The target was the putative glycerophosphodiester phosphodiesterase YhdW from Bacillus subtilis.

Target sequence: MYIIAHRGASGYAPENTIAAFDLAVKMNADMIELDVQLTKDRQIVVIHDDRVDRTTNGSGFVKDFTLEELQKLDAGSWYGPAFQGERIPTLEAVLKRYHKKIGLLIELKGHPSQVGIEEEVGQLLGQFSFSINNIVQSFQFRSVQRFRELYPSIPTAVITRPNFGMLSRNQMKAFRSFANYVNIKHTRLNRLMIGSINKNGLNIFAWTVNNQKTAAKLQAMGVDGIVTDYPDFIIKDGKHENI

Starting minibinder sequence: GRMTHAERIRLTRRLIRLIGRAGPAPPGQAEREYRLFAREIRRQLRKIPREDRLTRRIVRFFLELLKARHRAR

Backbone model:
Amino acid sequence: MYIIAHRGASGYAPENTIAAFDLAVKMNADMIELDVQLTKDRQIVVIHDDRVDRTTNGSGFVKDFTLEELQKLDAGSWYGPAFQGERIPTLEAVLKRYHKKIGLLIELKGHPSQVGIEEEVGQLLGQFSFSINNIVQSFQFRSVQRFRELYPSIPTAVITRPNFGMLSRNQMKAFRSFANYVNIKHTRLNRLMIGSINKNGLNIFAWTVNNQKTAAKLQAMGVDGIVTDYPDFIIKDGKHENI
Amino acid sequence: GRMTHAERIRLTRRLIRLIGRAGPAPPGQAEREYRLFAREIRRQLRKIPREDRLTRRIVRFFLELLKARHRAR
Repeated sequence: MYIIAHRGASGYAPENTIAAFDLAVKMNADMIELDVQLTKDRQIVVIHDDRVDRTTNGSGFVKDFTLEELQKLDAGSWYGPAFQGERIPTLEAVLKRYHKKIGLLIELKGHPSQVGIEEEVGQLLGQFSFSINNIVQSFQFRSVQRFRELYPSIPTAVITRPNFGMLSRNQMKAFRSFANYVNIKHTRLNRLMIGSINKNGLNIFAWTVNNQKTAAKLQAMGVDGIVTDYPDFIIKDGKHENI
Repeated sequence: GRMTHAERIRLTRRLIRLIGRAGPAPPGQAEREYRLFAREIRRQLRKIPREDRLTRRIVRFFLELLKARHRAR
């Protein structure tokens, strides 16, 4: 089962920062999950919220900042003084650091200010040689479809929260046509849903799993990976011992 | 052997708090604080069994974080 570090090792370091990503690598995570958005000057930055207020010392919408303005913000002190001076990374900086070390699970935001993010991300990914595959994901099915149409060699995922413990056969057919993964809120998963998704040749990452008992249950039910704030809470034999 | 996850969380949070105490200071005081805090982190590293490679890597990450913060002072 894959262990995917949610915005990095975000249980121990400020989310979506180099510190959180470096720690995830030290913890032998299989992938880093992160969130990308476009700035005012259309640079790709790594941040979850459409505003900077929660995770920086700044205030305002990401779309209203240039990259230069964003890079002046402290993205670490909100988490704690140990991380003072952490910055909002660019996706390019993250790719330069990690393209030979660990795969990325990259979430595209669907806000109207993010028009064209598929092309920007795909073009940037094309500039690098990767040791491990990346995955591009979104809640916006159309963004996943568009990314797959533009960049068919890069695996894609749909993120969803099914309301009634089911995905319809028509939804499953649609997802197979443009995605390799269906990444589902763990509280919405059951054995019948997992079995149906697997029979349709789709893989599953469950999110966000921060409990060892829940992770063990999901693994036994056949999920392919978990997204977690604590990538160290499950120890894998052998693979976690490679240094 | 290996630390439980709960033990590792407590250790990690203690190290984060320690490093967070290395705030702005005059150069002489900054150097003394760095040496004191680095000694404490190295002491914790020596207590971790050699077979607990994961916990040792995590503690080394925090030692490097302390070093980076000191260089920025």

All structures and binding outcomes were computed, and none were measured.

The first trial tested T12I/I19A/G20S/E33R. In binder helix 1, T12 lay against target Y12, I19 met A82, and G20 grazed P81 and A82; E33, in helix 2, had no stable contact. The mutant's predicted binding was preserved, and the starting design remained the parent. I12 kept the contact with target Y12, A19 nearly lost A82, and S20 met P81 and hydrogen-bonded to the A82 backbone. Gains and losses may have cancelled.

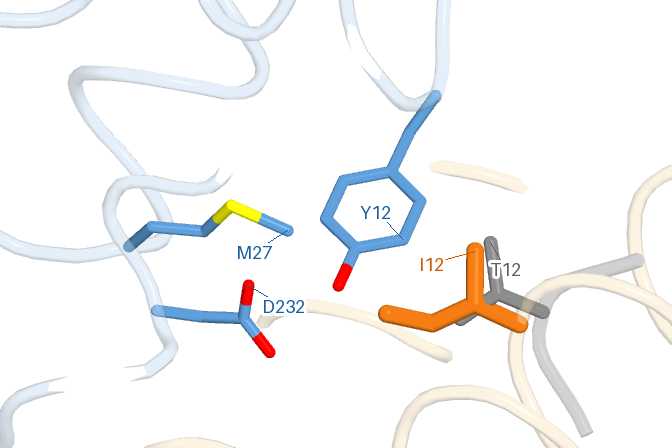
T12I near target Y12, M27 and D232, with the old side chain gray, the new one orange and target residues blue. Dashes in these pictures mark polar contacts in a single prediction; some don't hold up in repeat predictions, and the text doesn't count them.

Trial 2 made the swap L65Y in helix 3, where leucine had touched target F83. In this variant, predicted recognition of the target was better, and it became the parent. Y65 kept F83, reached target A19 and hydrogen-bonded to E86. The larger side chain probably covered this nonpolar patch more fully, with its hydroxyl suiting the acidic edge.

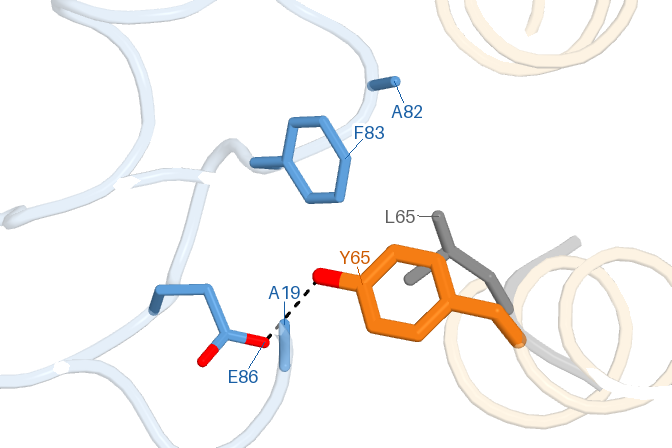
L65Y with target A19, A82, F83 and E86.

Trial 3 introduced I19F where isoleucine had rested on target A82. The variant was expected to bind far more weakly than the parent and was dropped. F19 touched target A82 and F83, but the binder shifted, and its H5 lost hydrogen bonds to target Y12 and D232. The ring was probably too bulky for the original arrangement.

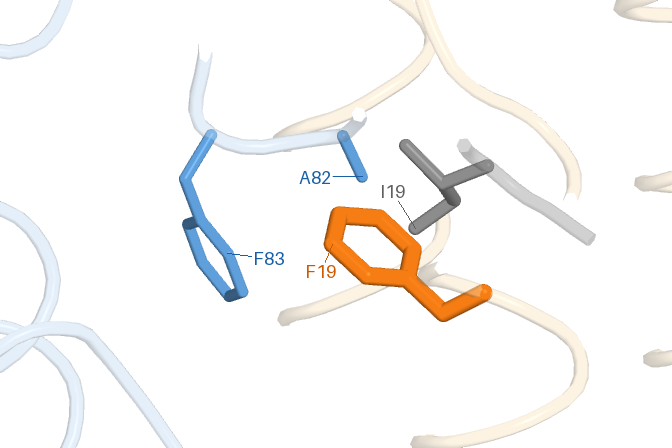
I19F with target A82 and F83.

Trial 4 combined R2K/H5F. R2, in the opening loop, had brushed target I235, while H5, in helix 1, hydrogen-bonded to target Y12 and D232 and touched Y230 and F233. In predicted binding, the pair left the binder on par with the parent, which was retained. K2 had no lasting contact, and F5 lay against target Q212, Y230, D232 and F233. Broader packing apparently made up for the lost hydrogen bonds.

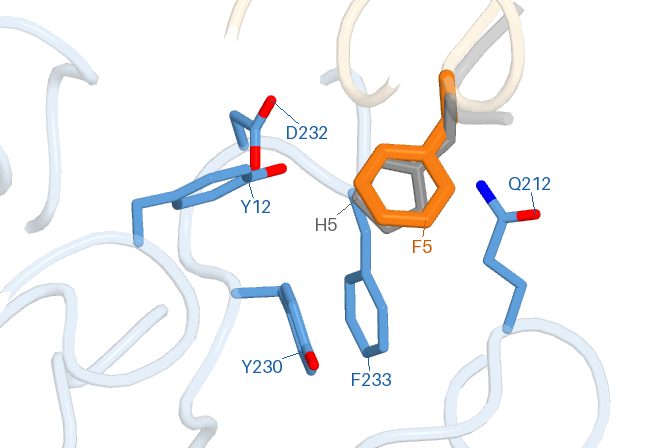
H5F with target Y12, Q212, Y230, D232 and F233.

Trial 5 tested H5F alone, again replacing the histidine bonded to target Y12 and D232. Modelled binding was slightly enhanced, and the swap was carried forward. F5 made the same contacts as in trial 4, suggesting that nonpolar packing beside target Y230 and F233 was worth a little more than histidine's polar bonds. R2K may have masked this small gain.

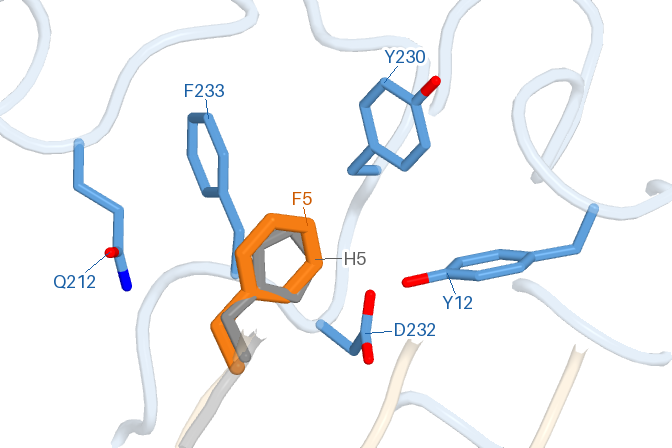
H5F among target Y12, Q212, Y230, D232 and F233.

Trial 6 applied F5H/I16L/R53P/Y65L. F5 had covered the target's F233 patch, I16 bridged target Y12 and F83, Y65 engaged A19, F83 and E86, and R53 had no regular partner. Predicted recognition was poorer, and the parent stood. H5 lost target Q212 and D232, L16 and L65 each kept only F83, and P53 met E241. Undoing two favorable swaps probably explained much of the decline.

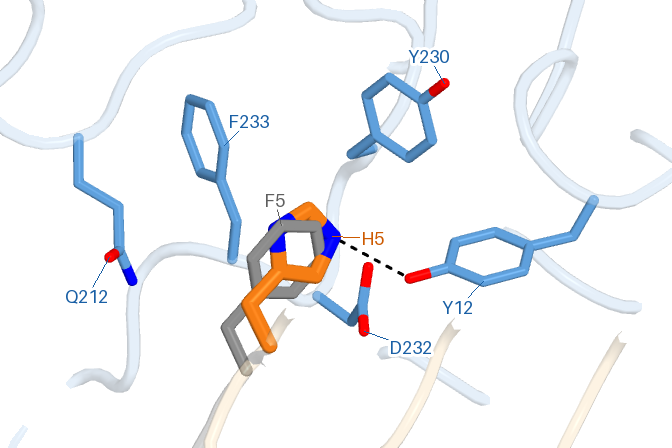
F5H with target Y12, Q212, Y230, D232 and F233.

Trial 7 tested R2K/I9K/I19V/G23L. In the parent, R2 formed a salt bridge with target D237, I9 touched Y12 and Y230, I19 touched A82, and G23 had no stable contact. The variant was expected to bind slightly more strongly and became the parent. K2 lost the bridge, while K9 and V19 kept their predecessors' partners. Binder L23 reached target A82, and binder R69 traded P81 and A82 for a salt bridge with target E86. Either gain could have helped, but no swap was isolated.

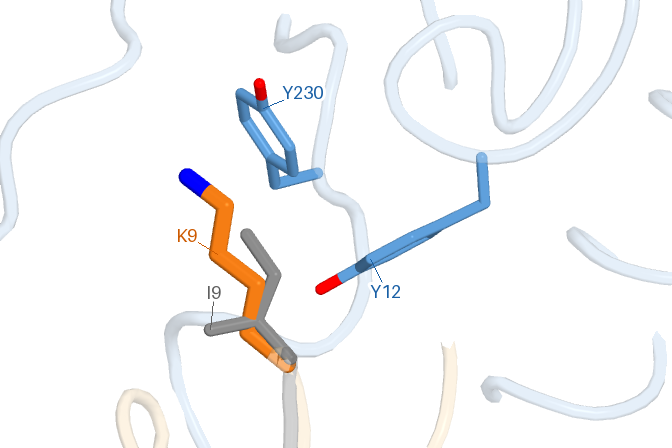
I9K with target Y12 and Y230.

Trial 8 introduced F5W/K9W/T12Y/R57W. The first three positions had lined the target surface around Y12 and Y230, and R57, in helix 3, hydrogen-bonded to target N28 and the V25 and K26 backbones. In computed binding, these swaps made the binder far inferior to the parent, and they were discarded. All the new rings touched the target, but position 57 lost its hydrogen bonds and binder R69 its salt bridge. The combined bulk may have kept the helices from seating well.

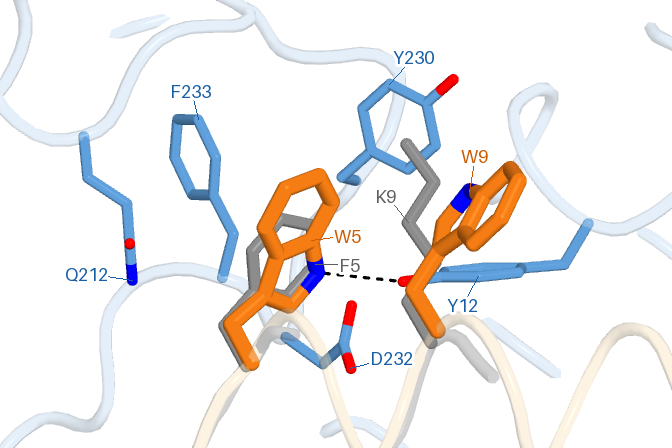
F5W/K9W with target Y12, Q212, Y230, D232 and F233.

Trial 9 made the swap P24S at a helix 1 position without lasting target contact. Predicted binding was preserved, and the parent was kept. S24 only skimmed target P81 and Q84, probably too lightly to matter.

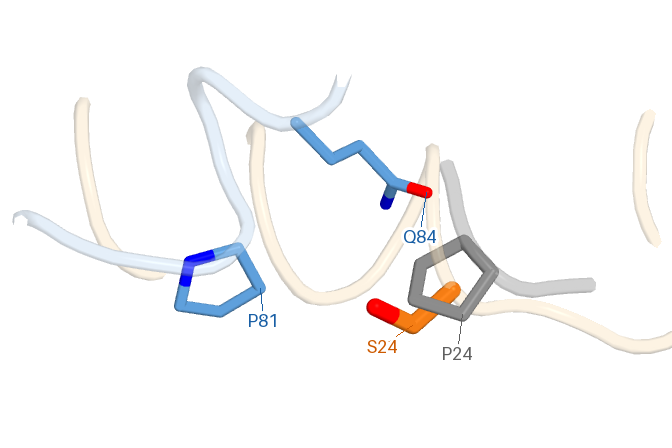
P24S with target P81 and Q84.

Trial 10 paired F5Y/F61D. F5 had occupied the target's F233 patch, and F61, in helix 3, lay across target D22, L23 and K26. Predicted recognition was far poorer, and the pair was rejected. The binder could not be placed reliably, so new contacts were unknown. Replacing a large nonpolar ring with an acid near target D22 was a plausible cause, although F5Y could have contributed.

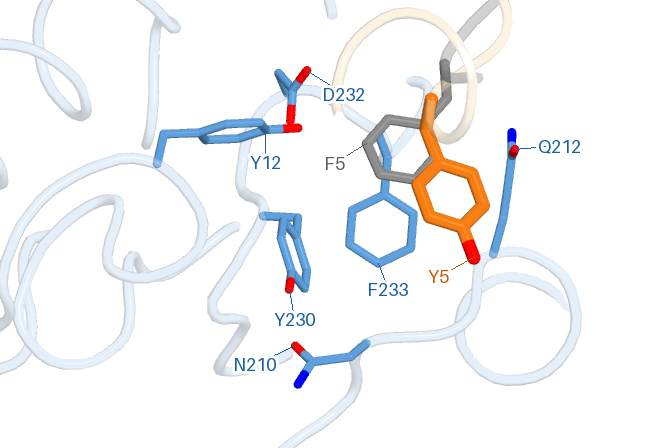
F5Y with target Y12, N210, Q212, Y230, D232 and F233.

Trial 11 combined L15V/P24S, at two helix 1 positions that had no consistent target partner. The variant was expected to bind more strongly than the parent and replaced it. V15 stayed off the target, and S24 again skimmed P81 and Q84. The backbone of binder L23 gained a hydrogen bond to target Q84, and binder F62 reached F83. Because P24S alone had been neutral, the result pointed to L15V, by itself or together with S24. Direct contacts did not explain its role; it may have adjusted how the helices sat.

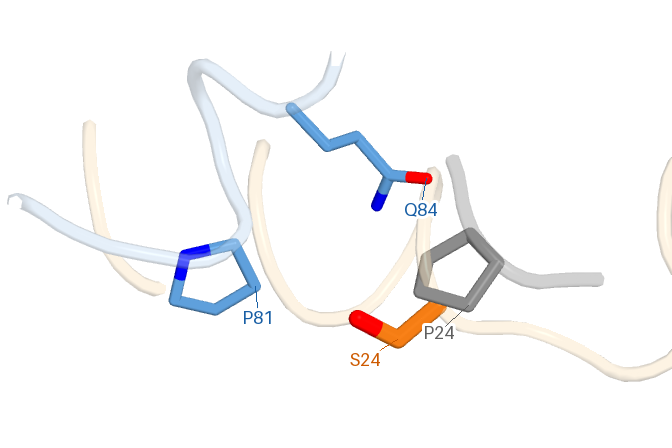
P24S beside target P81 and Q84.

Trial 12 tested L23S, replacing the binder leucine that touched target A82 and bonded through its backbone to Q84. In modelled binding, the variant was on par with the parent, which stayed. S23 only brushed target P81, A82 and Q84, suggesting that the leucine's contacts were dispensable.

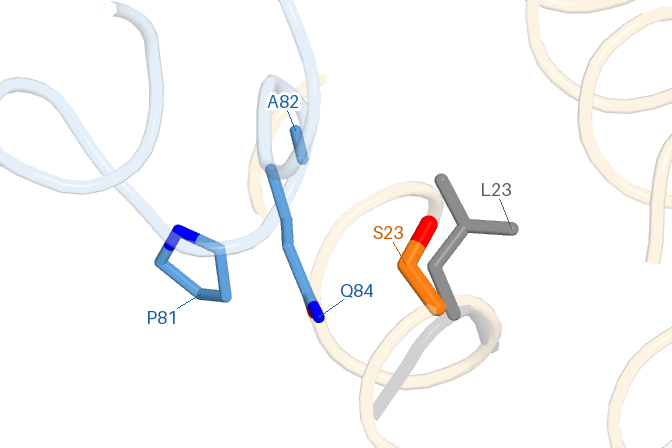
L23S with target P81, A82 and Q84.

Trial 13 applied F5W/K9R/R13F/R69A. F5 and K9 had both met target Y230, R13 hydrogen-bonded to Y230 and the G11 backbone, and R69 engaged Q84, G85 and E86. The mutant's predicted binding was preserved, and it was not adopted. W5 kept the phenylalanine's contacts and added hydrogen bonds to target Y12 and D232. R9 and F13 leaned on target Y12, while A69 lost contact. The gains may have balanced the losses, and tryptophan at position 5 seemed unlikely to explain trial 8 alone.

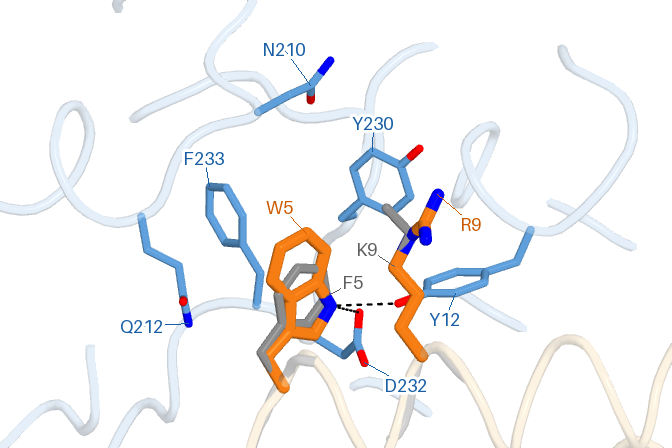
F5W/K9R with target Y12, N210, Q212, Y230, D232 and F233.

Trial 14 made the reversion K9I where lysine had lain against target Y12 and Y230. Predicted recognition was intact, and the parent was unchanged. I9 touched the same tyrosines, so the position probably relied on aliphatic carbons more than charge. Binder R13 lost its hydrogen bonds at no evident cost.

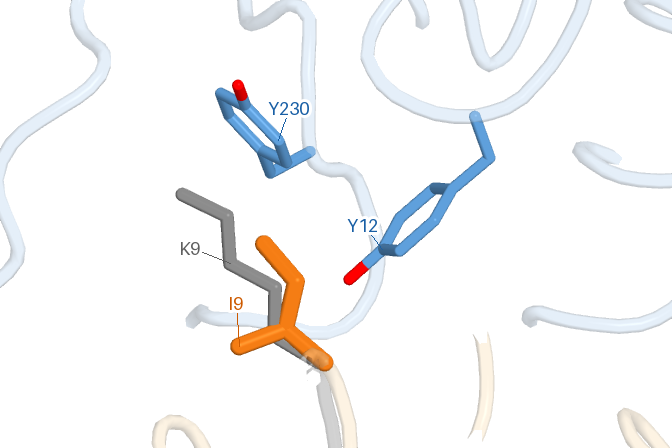
K9I with target Y12 and Y230.

Trial 15 paired F5V/Y65M. F5 had touched target Q212, Y230, D232 and F233, and Y65 had engaged A19, F83 and E86. The variant was expected to bind about as well as the parent, which was kept. V5 retained target Q212 and F233, M65 covered A82 and F83, and binder K2 gained a salt bridge with target D237. Neither ring appeared essential, perhaps because both replacements were nonpolar and new contacts compensated.

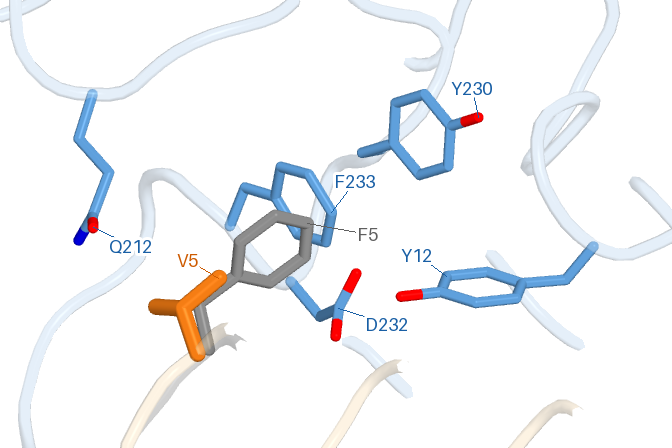
F5V with target Y12, Q212, Y230, D232 and F233.

Trial 16 tested R13H/R57A. R13 had hydrogen-bonded to target G11 and Y230, and R57 to the K26 backbone. In predicted binding, the pair left the binder level with the parent and was not carried forward. H13 met target Y12, A57 still touched K26, and binder K9 picked up a hydrogen bond to Y230. The arginines' bonds probably added little, as is common where water competes for polar groups.

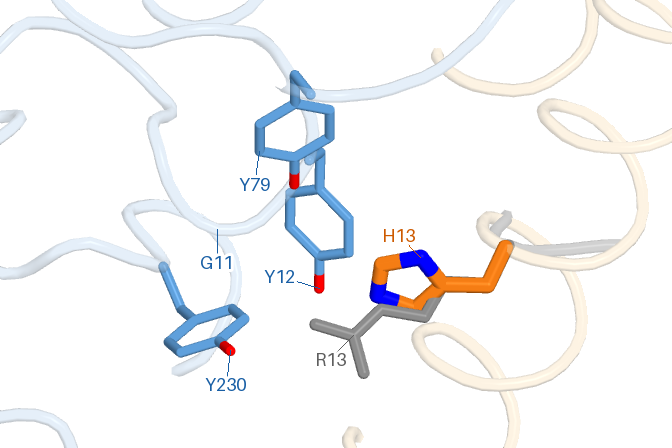
R13H with target G11, Y12, Y79 and Y230.

Trial 17 introduced F5K/K9W/R57T/Y65M. F5 and K9 had contacted the target surface around Y230, R57 held target K26, and Y65 spanned A19, F83 and E86. Computed binding was diminished, and the parent remained. K5 kept only target F233, W9 met Y12 and F233, T57 touched K26, and M65 covered A82 and F83. Since M65 and a small residue at 57 had been tolerated, the charge at 5 or the bulk at 9 was the likelier cause.

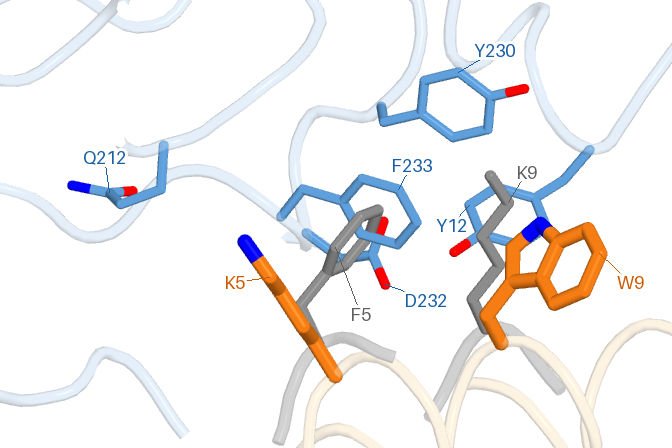
F5K/K9W with target Y12, Q212, Y230, D232 and F233.

The best design was that of trial 11, carrying R2K/H5F/I9K/L15V/I19V/G23L/P24S/L65Y. It was predicted to bind far better than the start, with a confidently modelled interface.

Final sequence: GKMTFAERKRLTRRVIRLVGRALSAPPGQAEREYRLFAREIRRQLRKIPREDRLTRRIVRFFLEYLKARHRAR

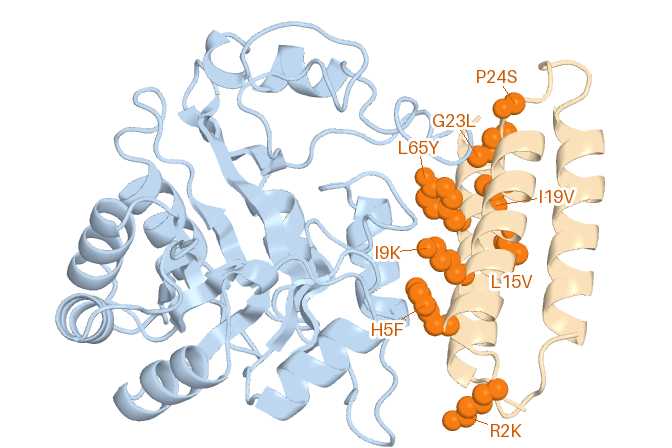
The final complex, with the target pale blue, the binder pale orange and side chains that differ from the start as orange spheres.

Overall, the predictions favored largely nonpolar contact from binder helices 1 and 3. In helix 1, they favored a hydrophobic residue at position 5 against target Q212 and F233, with phenylalanine slightly ahead of histidine, and tryptophan or valine tolerated in combinations. Position 9 suited an aliphatic stretch against target Y12, charged or not, and position 19 a compact side chain beside A82. Valine at 15 was favored alongside serine at 24. In helix 3, position 65 needed to reach beyond target F83, as tyrosine did and methionine could in combination. Binder F61 and F62 covered target L23, and binder R8 paired with D232, though none of these was tested alone. The arginines at 13, 57 and 69 were replaceable. The predictions argued against phenylalanine at 19 and, less certainly because the swaps came in groups, against aspartate at 61, lysine at 5, tryptophan at 9 and crowding the interface with large rings.